A glycine in a surface loop, flanked by a serine and a lysine, marked the binding site on the target, a fibronectin type III domain-containing protein from Bacillus. Lacking a side chain, glycine leaves its backbone open to close approach. The starting design, a 93-residue minibinder, faced this loop and the neighbouring strands with helices 3 and 4.

Target sequence: MKITLATIPNAPQNLQLENASENEITISWSPVEEATSYDVYRSGKKITNTTETTHTSTGLNPDVQYTFAVVAINDVGESEKSESLVTRTTKSAG

Starting design: SLIERQILAAVRQALRIARSKTLSGKEKKKQVVTILQKLVAKIKKAGGAKNYDLYSIVNNFLQGIMEMSDDDEKGLRDAVEELLAVVRAAIRQ

Predicted structure:
């Protein structure tokens, strides 16, 4: 019997824009095996932790670029940040 | 362009500060914020639709960094590393 020590998770993959409006952005990513949760970063700052593989940012300014990245977390530690996803809110509706 | 070179130079300087082995976390954050505030002002003054995206990226990272705890040295370094990567990619487009 071989005992394998637990390791930090792999970085999340396939960050995607699901939807953008003038004040909201929804992103998703592929589940990471052995992750128990995810930290979501927006423009470099951790803004939330979630057990889901989606995130909706609200209260955003219209026509502005927002950069997202995600870190997978388990009991051992945290992954490297994912590749960054650059998004943009839409312009204000007339 | 000149503003694009200034952006890269400023963000690289901010990264050197964030990686300092001698400055306190509070002093690192203070100096990074100062560099980025001056950079945001330069981008805004240069104007033009082309530079608006670069302004948005840098300004939003600046706001996020200002909201960080003074002792979050890893968070500061990681944010500035991400900012450099993102602005380099945006400039190449």
């Amino acid at each position: 019997m071989k005992i394998t020590l637990a390791t930090i998770p792999n970085a999340p993959q396939n960050l995607q824009l699901e939807n953008a409006s003038e004040n909201e952005i929804t992103i998703s990513w592929s589940p990471v095996e052995e992750a128990t949760s995810y930290d979501v970063y927006r423009s470099g700052k951790k803004i939330t932790n979630t057990t889901e593989t989606t995130h909706t940012s609200t209260g955003l300014n219209p026509d502005v670029q927002y950069t997202f990245a995600v870190v997978a977390i388990n009991d051992v530690g945290e992954s490297e940040k994912s590749e960054s996803l650059v998004t943009r809110t839409t312009k204000s509706a007339g | 362009s000149l503003i694009e070179r200034q952006i890269l130079a400023a963000v690289r300087q901010a990264l050197r500060i964030a990686r300092s082995k001698t400055l306190s976390g509070k002093e690192k954050k203070k100096q990074v914020v100062t560099i980025l505030q001056k950079l945001v002002a330069k981008i805004k003054k240069a104007g033009g639709a082309k530079n608006y995206d670069l302004y948005s990226i840098v300004n939003n990272f600046l706001q996020g960094i200002m909201e960080m705890s003074d002792d979050d040295e890893k968070g500061l370094r990681d944010a500035v590393e991400e900012l450099l990567a993102v602005v380099r990619a945006a400039i190449r487009q």

All structures and binding outcomes were computed, and none was checked by experiment. Each candidate was made from, and compared with, the best design so far, called the reference. Target residues are identified as such, and all others belong to the binder.

## Candidate 1

Benchmarked against the starting design, Asn60Trp/Val86Ile ranked far lower for predicted binding. Asn60, on helix 3, had hydrogen-bonded to the backbone of target Gln65 and rested against target Tyr66, while Val86, on helix 4, had only grazed the target. The candidate could not be placed reliably. Replacing a small backbone-binding amide with a bulky indole was the likelier cause, although the mutations were not separated.

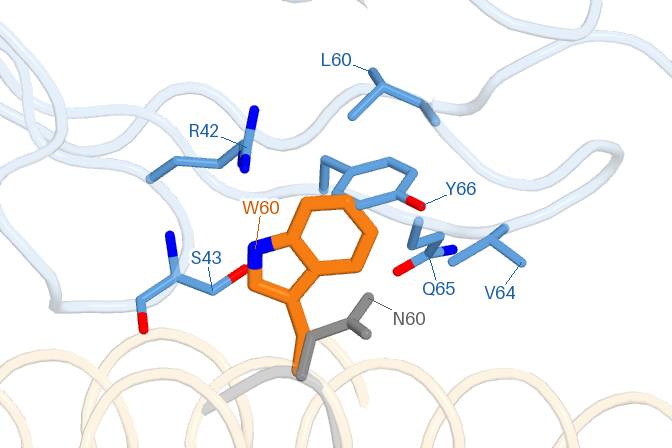
Asn60Trp overlaid on the reference pose near target Val64, Gln65 and Tyr66, with the old side chain gray, the new one orange and target residues blue. These views use one predicted model apiece and draw its polar contacts as dashes; some don't hold up in repeat predictions, and the text doesn't count them.

## Candidate 2

The Ser56Gln/Leu76Ala candidate probably bound more strongly, according to the prediction. Ser56, on helix 3, had scarcely reached the target. The longer glutamine hydrogen-bonded to the backbone of target Asp63 and Gln65 and to target Arg88, and lay against target Val64. Position 76, on helix 4, made no lasting contact before or after, so the added polar reach was the more plausible source of the gain. Both mutations were carried forward.

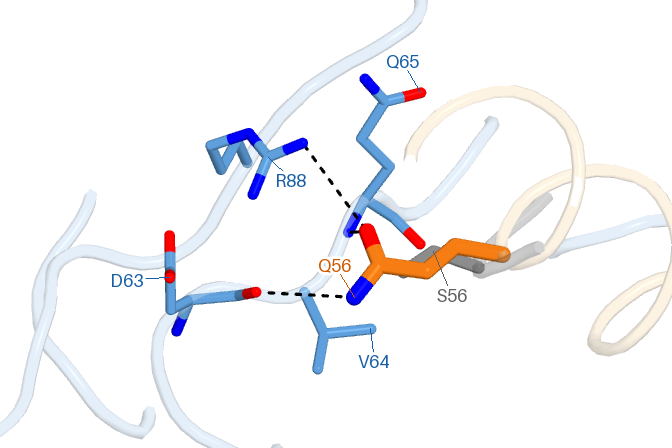
Ser56Gln with target Asp63, Val64, Gln65 and Arg88.

## Candidate 3

With Ile57Phe/Phe61Leu applied, predicted binding was greatly reduced. On helix 3, Ile57 had leaned on target Gln65, and Phe61 had covered target Ser43, Gly44 and Thr67. No dependable binding mode emerged. Leucine may have been a poor substitute for a flat ring over the glycine loop, or Phe57 may have crowded the adjacent strand.

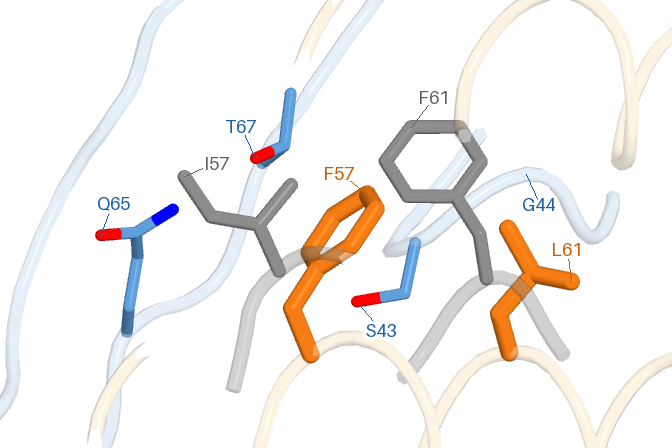
Ile57Phe/Phe61Leu with target Ser43, Gly44, Gln65 and Thr67.

## Candidate 4

For Gln37Arg/Leu62Ala/Met68Ile, modelled affinity was raised relative to the reference. Positions 37 and 62, on helices 2 and 3, had no persistent target contact in either form. In the loop after helix 3, Ile68 lay against target Lys45, as methionine had. The less flexible isoleucine may have suited the lysine's hydrocarbon stem, but the contacts did not reveal which mutation helped. This candidate became the reference.

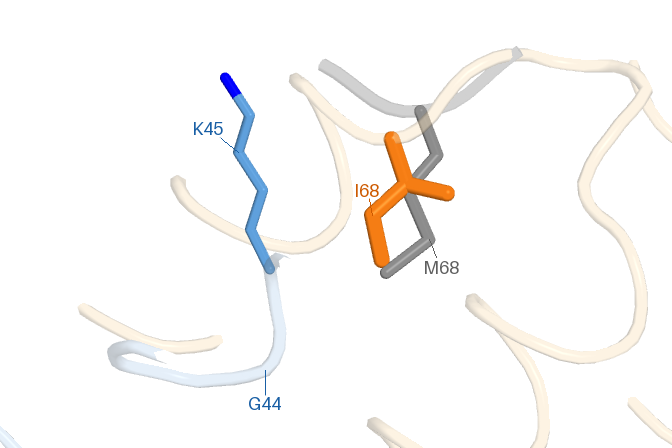
Met68Ile beside target Gly44 and Lys45.

## Candidate 5

Given Met66His, the candidate was expected to roughly equal the reference in binding. Neither side chain at this helix 3 position engaged the target, which probably explained the tolerance. Elsewhere, Asp53 lost a hydrogen bond to target Gln65 at no evident cost. The mutation was not kept.

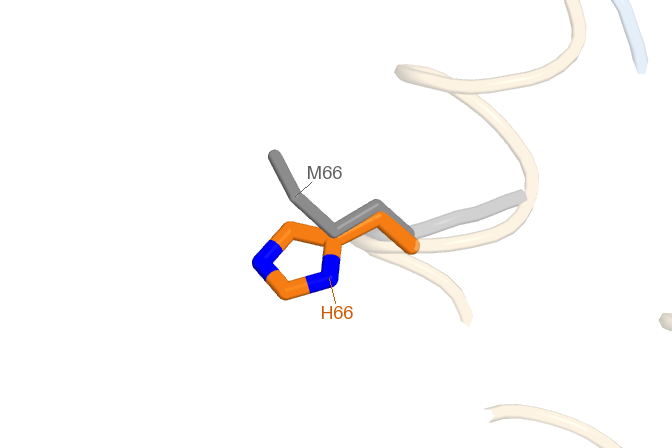
Met66His, with no target residue near enough to be drawn.

## Candidate 6

Compared with the reference, Arg37Gln/Gln56Asn ranked lower for computed binding. Gln56 had hydrogen-bonded to target Arg88 and the backbone of target Asp63, whereas Asn56 only brushed the surface. Asparagine carries the same amide on a chain one methylene shorter, which suggested that reach mattered. The reversion at position 37 changed no contact, but a contribution from it could not be excluded.

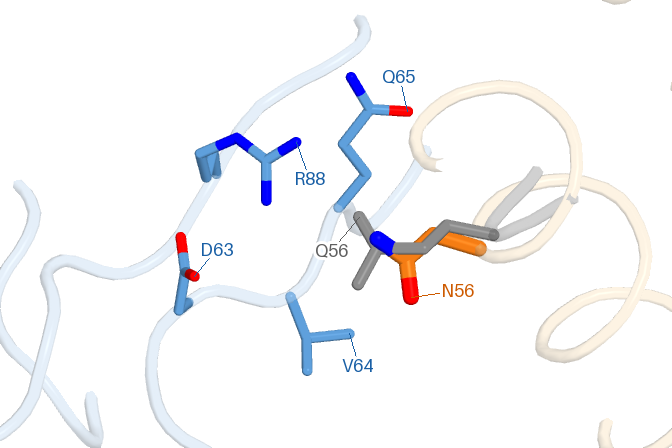
Gln56Asn with target Asp63, Val64, Gln65 and Arg88.

## Candidate 7

The Asp53Asn/Phe61Tyr candidate was predicted to bind much less strongly. Neutralising Asp53, on helix 3, reduced its salt bridge with target Arg88 to a hydrogen bond and removed its bond to target Gln65. Tyr61 stayed over target Ser43 and Gly44 but left target Thr67. Gln56 gained contact with target Val64, while Ile68 and Glu82 parted from target Lys45 and Ser84, respectively. The lost charge, the added hydroxyl or both may have shifted the binder.

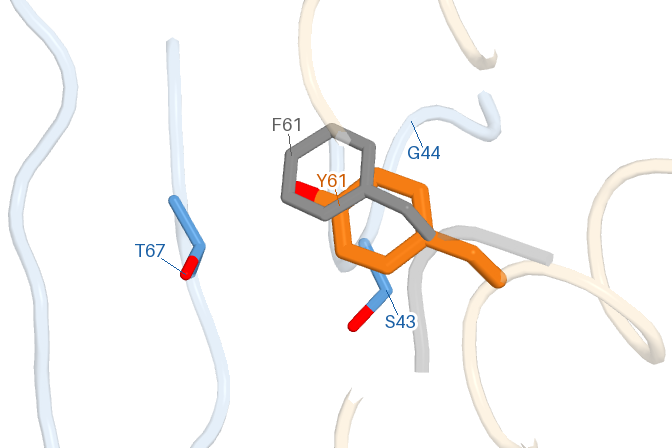
Phe61Tyr with target Ser43, Gly44 and Thr67.

## Candidate 8

With Ile57Tyr/Ile68Asp/Glu82Leu in place, modelled binding fell steeply. The isoleucines had supplied nonpolar contact with target Gln65 and Lys45. Glu82, on helix 4, had formed a salt bridge with target Lys81 and a hydrogen bond with target Ser84, neither of which leucine can make. The candidate had no well-defined position on the target, and the loss could not be apportioned.

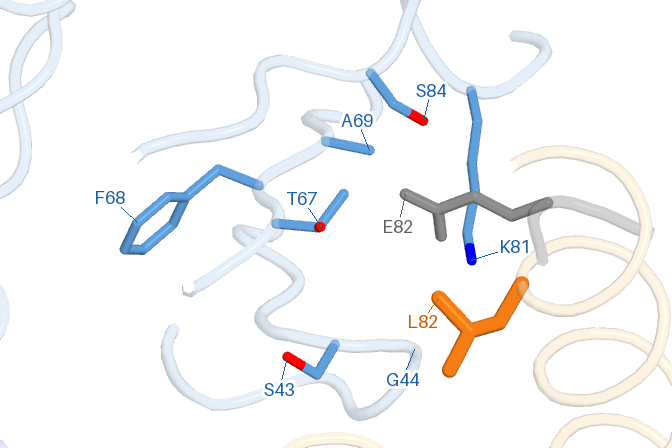
Glu82Leu overlaid on the reference pose near target Thr67, Lys81 and Ser84.

## Candidate 9

For Ile68Asp alone, predicted affinity was lowered relative to the reference. Asp68 still touched target Lys45 but formed no salt bridge with it. Asp70 gained one with target Lys46, while Ala79, on helix 4, lost contact with target Gly44. The new charge pair apparently did not compensate for poorer nonpolar packing around the loop.

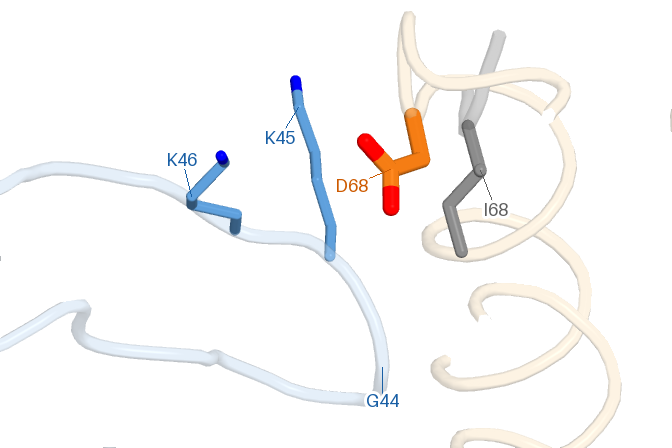
Ile68Asp with target Gly44, Lys45 and Lys46.

## Candidate 10

Given Asp53Asn/Ile68Asp, the candidate was expected to fall far short of the reference in binding. The changes seen with Ile68Asp recurred, and Gln56 gained contact with target Val64. Asn53 hydrogen-bonded to target Gln65 and Arg88, but the salt bridge was gone. Since Ile68Asp alone had cost less, the charge on Asp53 appeared to provide something that neutral hydrogen bonds could not.

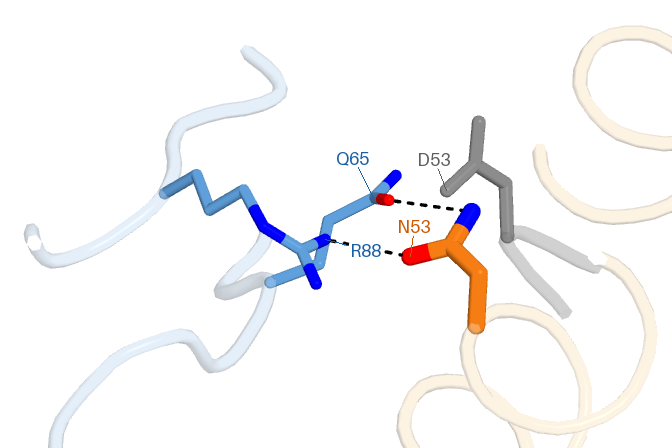
Asp53Asn with target Gln65 and Arg88.

## Candidate 11

Set against the reference, Arg12Lys/Asp53Asn/Glu67Asp ranked lower for predicted binding. Position 12, on helix 1, stayed out of the interface. Asn53 kept only a hydrogen bond to target Arg88, and the shortened Asp67, on helix 3, touched target Lys45 without the former salt bridge. Weaker charge pairing was the likely cause. The contacts did not make clear why the loss was milder than in the earlier Asp53Asn candidates.

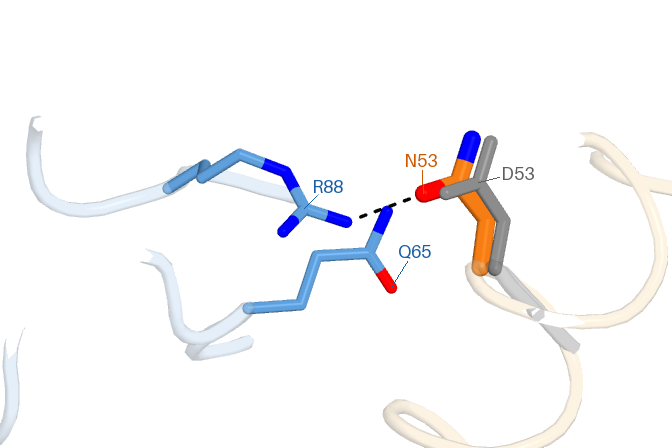
Asp53Asn in this candidate, beside target Gln65 and Arg88.

## Candidate 12

The Glu82Asp candidate probably bound far less strongly, as modelled. Aspartate preserved the salt bridge with target Lys81 but lost both the hydrogen bond and the packing with target Ser84. Charge alone therefore seemed insufficient here, and the extra methylene of glutamate presumably let it reach the serine as well.

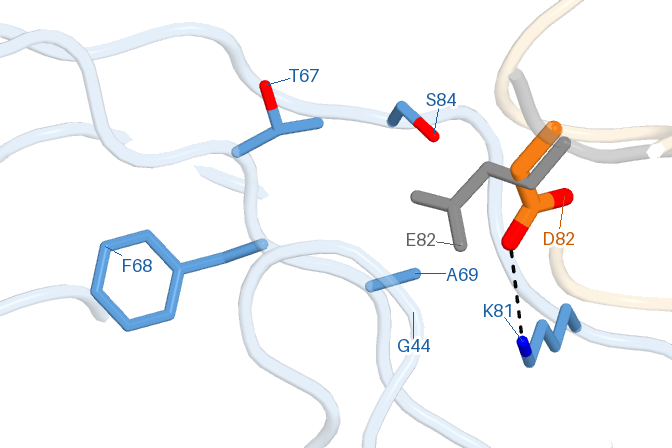
Glu82Asp with target Thr67, Ala69, Lys81 and Ser84.

## Candidate 13

With Tyr52Glu/Lys74Ala/Ala79Val applied, computed binding was sharply reduced. Tyr52, on helix 3, had made only glancing contact with target Asp63 and Arg88, and Lys74, on helix 4, none that persisted. Ala79 had sat directly against target Gly44. No reliable complex was obtained. A branched valine may not have fitted so near the backbone, though Glu52 could also have been repelled by target Asp63.

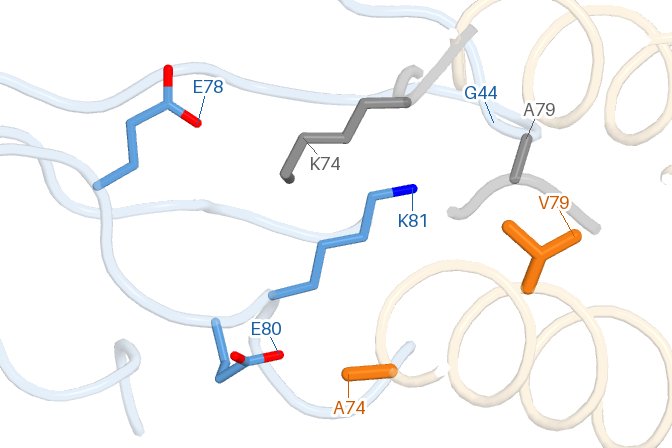
Ala79Val and Lys74Ala overlaid on the reference pose near target Gly44, Glu78, Glu80 and Lys81.

## Candidate 14

In the case of Gln56Tyr/Glu67Leu/Ile68Leu, predicted affinity dropped far below that of the reference. The mutations removed the amide that had bonded to target Asp63 and Arg88 and the acid that had paired with target Lys45, and reshaped the side chain beside that lysine. The binder's placement became uncertain, plausibly because polar links were lost at both ends of the helix 3 contact surface.

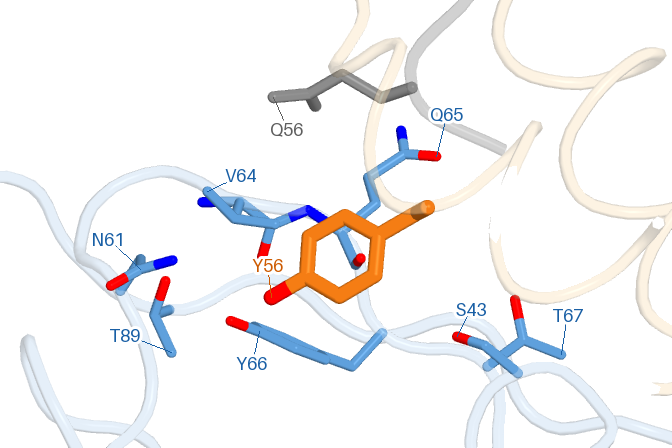
Gln56Tyr overlaid on the reference pose near target Val64, Gln65 and Tyr66.

## Candidate 15

Given Phe61Asn/Ile68Leu, binding was expected to fall far short of the reference. The candidate found no convincing position on the target. Leu68 conserved the nonpolar character next to target Lys45, so suspicion fell mainly on the small, polar Asn61, which was unlikely to cover target Ser43, Gly44 and Thr67 as the ring had.

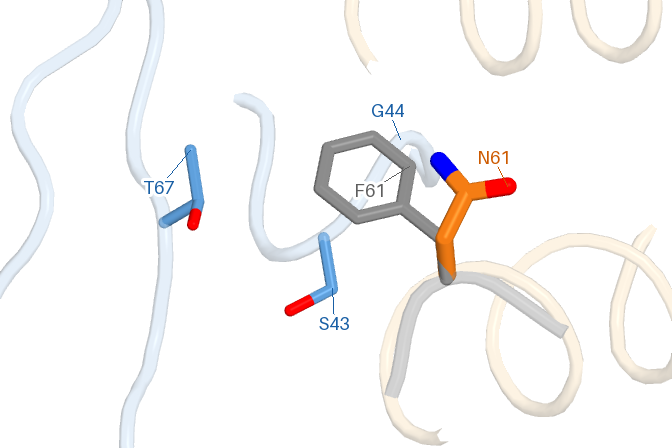
Phe61Asn overlaid on the reference pose near target Ser43, Gly44 and Thr67.

## Candidate 16

Benchmarked against the reference, Phe61Pro ranked far lower for predicted binding. This mutation alone left the complex poorly defined. Proline removed the ring from the glycine loop, but it also lacks the backbone NH needed for helical hydrogen bonding, so distortion of helix 3 may have added to the loss.

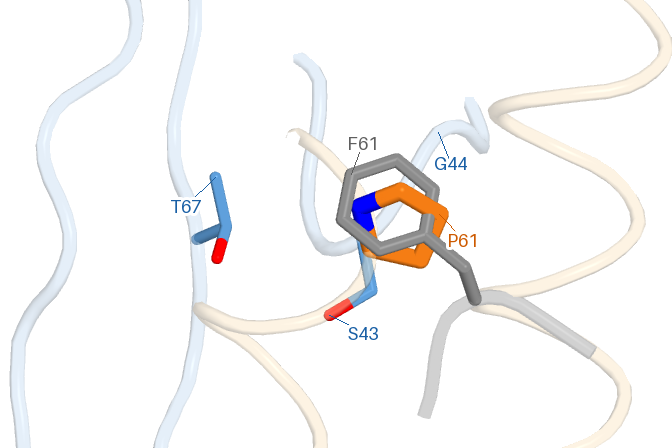
Phe61Pro overlaid on the reference pose near target Ser43, Gly44 and Thr67.

## Candidate 17

The Phe61Gln/Gly64Trp candidate was predicted to bind much more weakly. Gly64, one helical turn from Phe61, had lightly touched target Ser43 and Lys45. No trustworthy arrangement was found. Tryptophan may have obstructed the approach to the loop, compounding the loss of the phenyl ring, but its effect was not isolated.

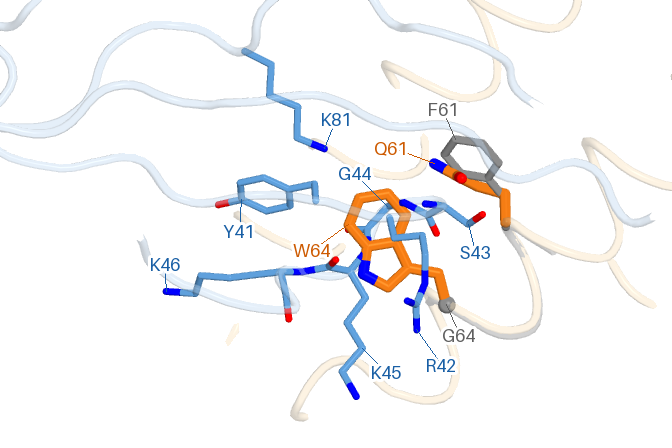
Gly64Trp and Phe61Gln overlaid on the reference pose near target Ser43, Gly44 and Lys45.

## Candidate 18

With Gln56Ile/Asn60Thr/Phe61Leu applied, modelled binding was greatly diminished. The amides of Gln56 and Asn60 had bonded to the backbone of target Asp63 and Gln65, respectively, alongside the patch covered by Phe61. This candidate also could not be placed with confidence. Isoleucine cannot form such bonds, threonine has less reach, and both are less suited to helices, so several effects probably combined.

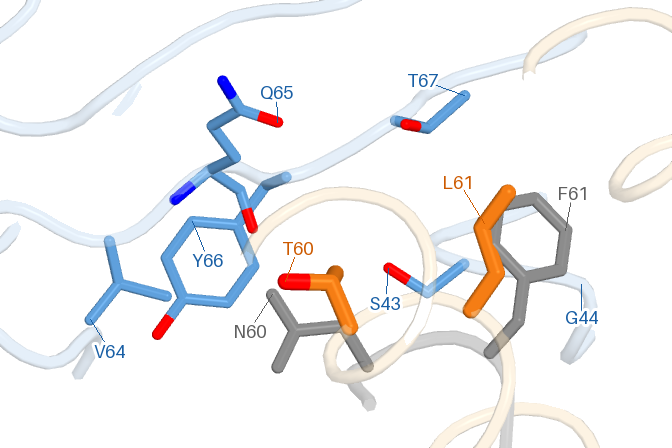
Asn60Thr and Phe61Leu overlaid on the reference pose near target Ser43, Gly44, Gln65 and Thr67.

## Candidate 19

For Val40Ala, predicted affinity was raised relative to the reference. Neither residue at this helix 2 position made sustained contact with the target, so the contacts did not explain the gain. Alanine's greater helix propensity, or a small adjustment in how the helices packed, may have contributed. The mutation was kept.

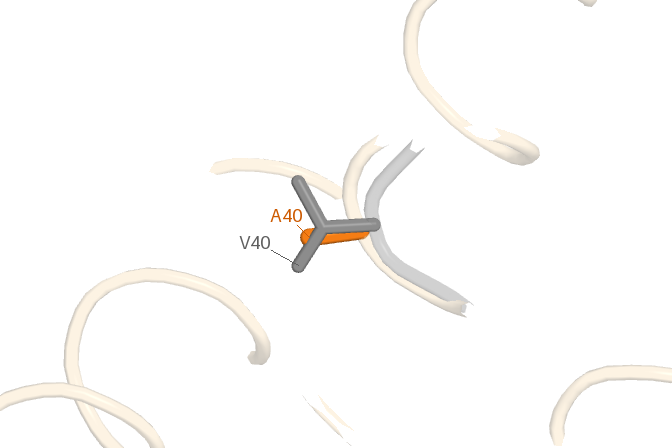
Val40Ala, with no target residue near enough to be drawn.

## Final design

The best design was candidate 19, which carried Gln37Arg/Val40Ala/Ser56Gln/Leu62Ala/Met68Ile/Leu76Ala. It ranked far above the starting design for predicted binding, and its interface was modelled with confidence. Of the mutated positions, only 56 and 68 steadily contacted the target.

Final sequence: SLIERQILAAVRQALRIARSKTLSGKEKKKQVVTILRKLAAKIKKAGGAKNYDLYQIVNNFAQGIMEISDDDEKGARDAVEELLAVVRAAIRQ

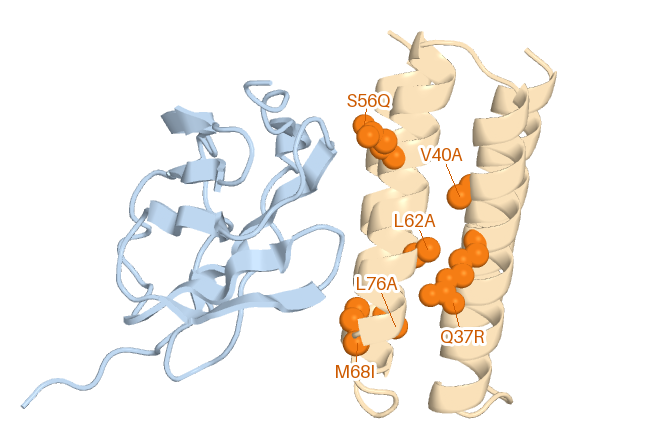
The final complex, with the target pale blue, the binder pale orange and side chains that differ from the start shown as orange spheres.

## What the predictions favored

At the target's glycine loop, the predictions favored phenylalanine at binder position 61, spanning target Ser43, Gly44 and Thr67, with the small Gly64 and Ala79 nearby. Every candidate that replaced Phe61 fared far worse, although only proline was tested alone. Along helix 3, the favored design used Gln56 and Asn60 to hydrogen-bond to the target backbone, with the longer amide preferred at 56, and Ile57 to rest against target Gln65.

Around this centre, the predictions favored acids of suitable length facing the target's basic residues: Asp53 for target Arg88, Glu67 for target Lys45, and Glu82 for target Lys81 together with target Ser84. Position 68 did better with isoleucine than with aspartate, despite the neighbouring target lysine. Away from the interface, each improvement included a change to alanine, though only Val40Ala was isolated.

The clearest changes to avoid were shortening Glu82, neutralising Asp53, placing aspartate at 68 and giving up Phe61. Added bulk at positions 56, 57, 60, 64 or 79 of the favored design also appeared risky, although that evidence came only from combined mutations.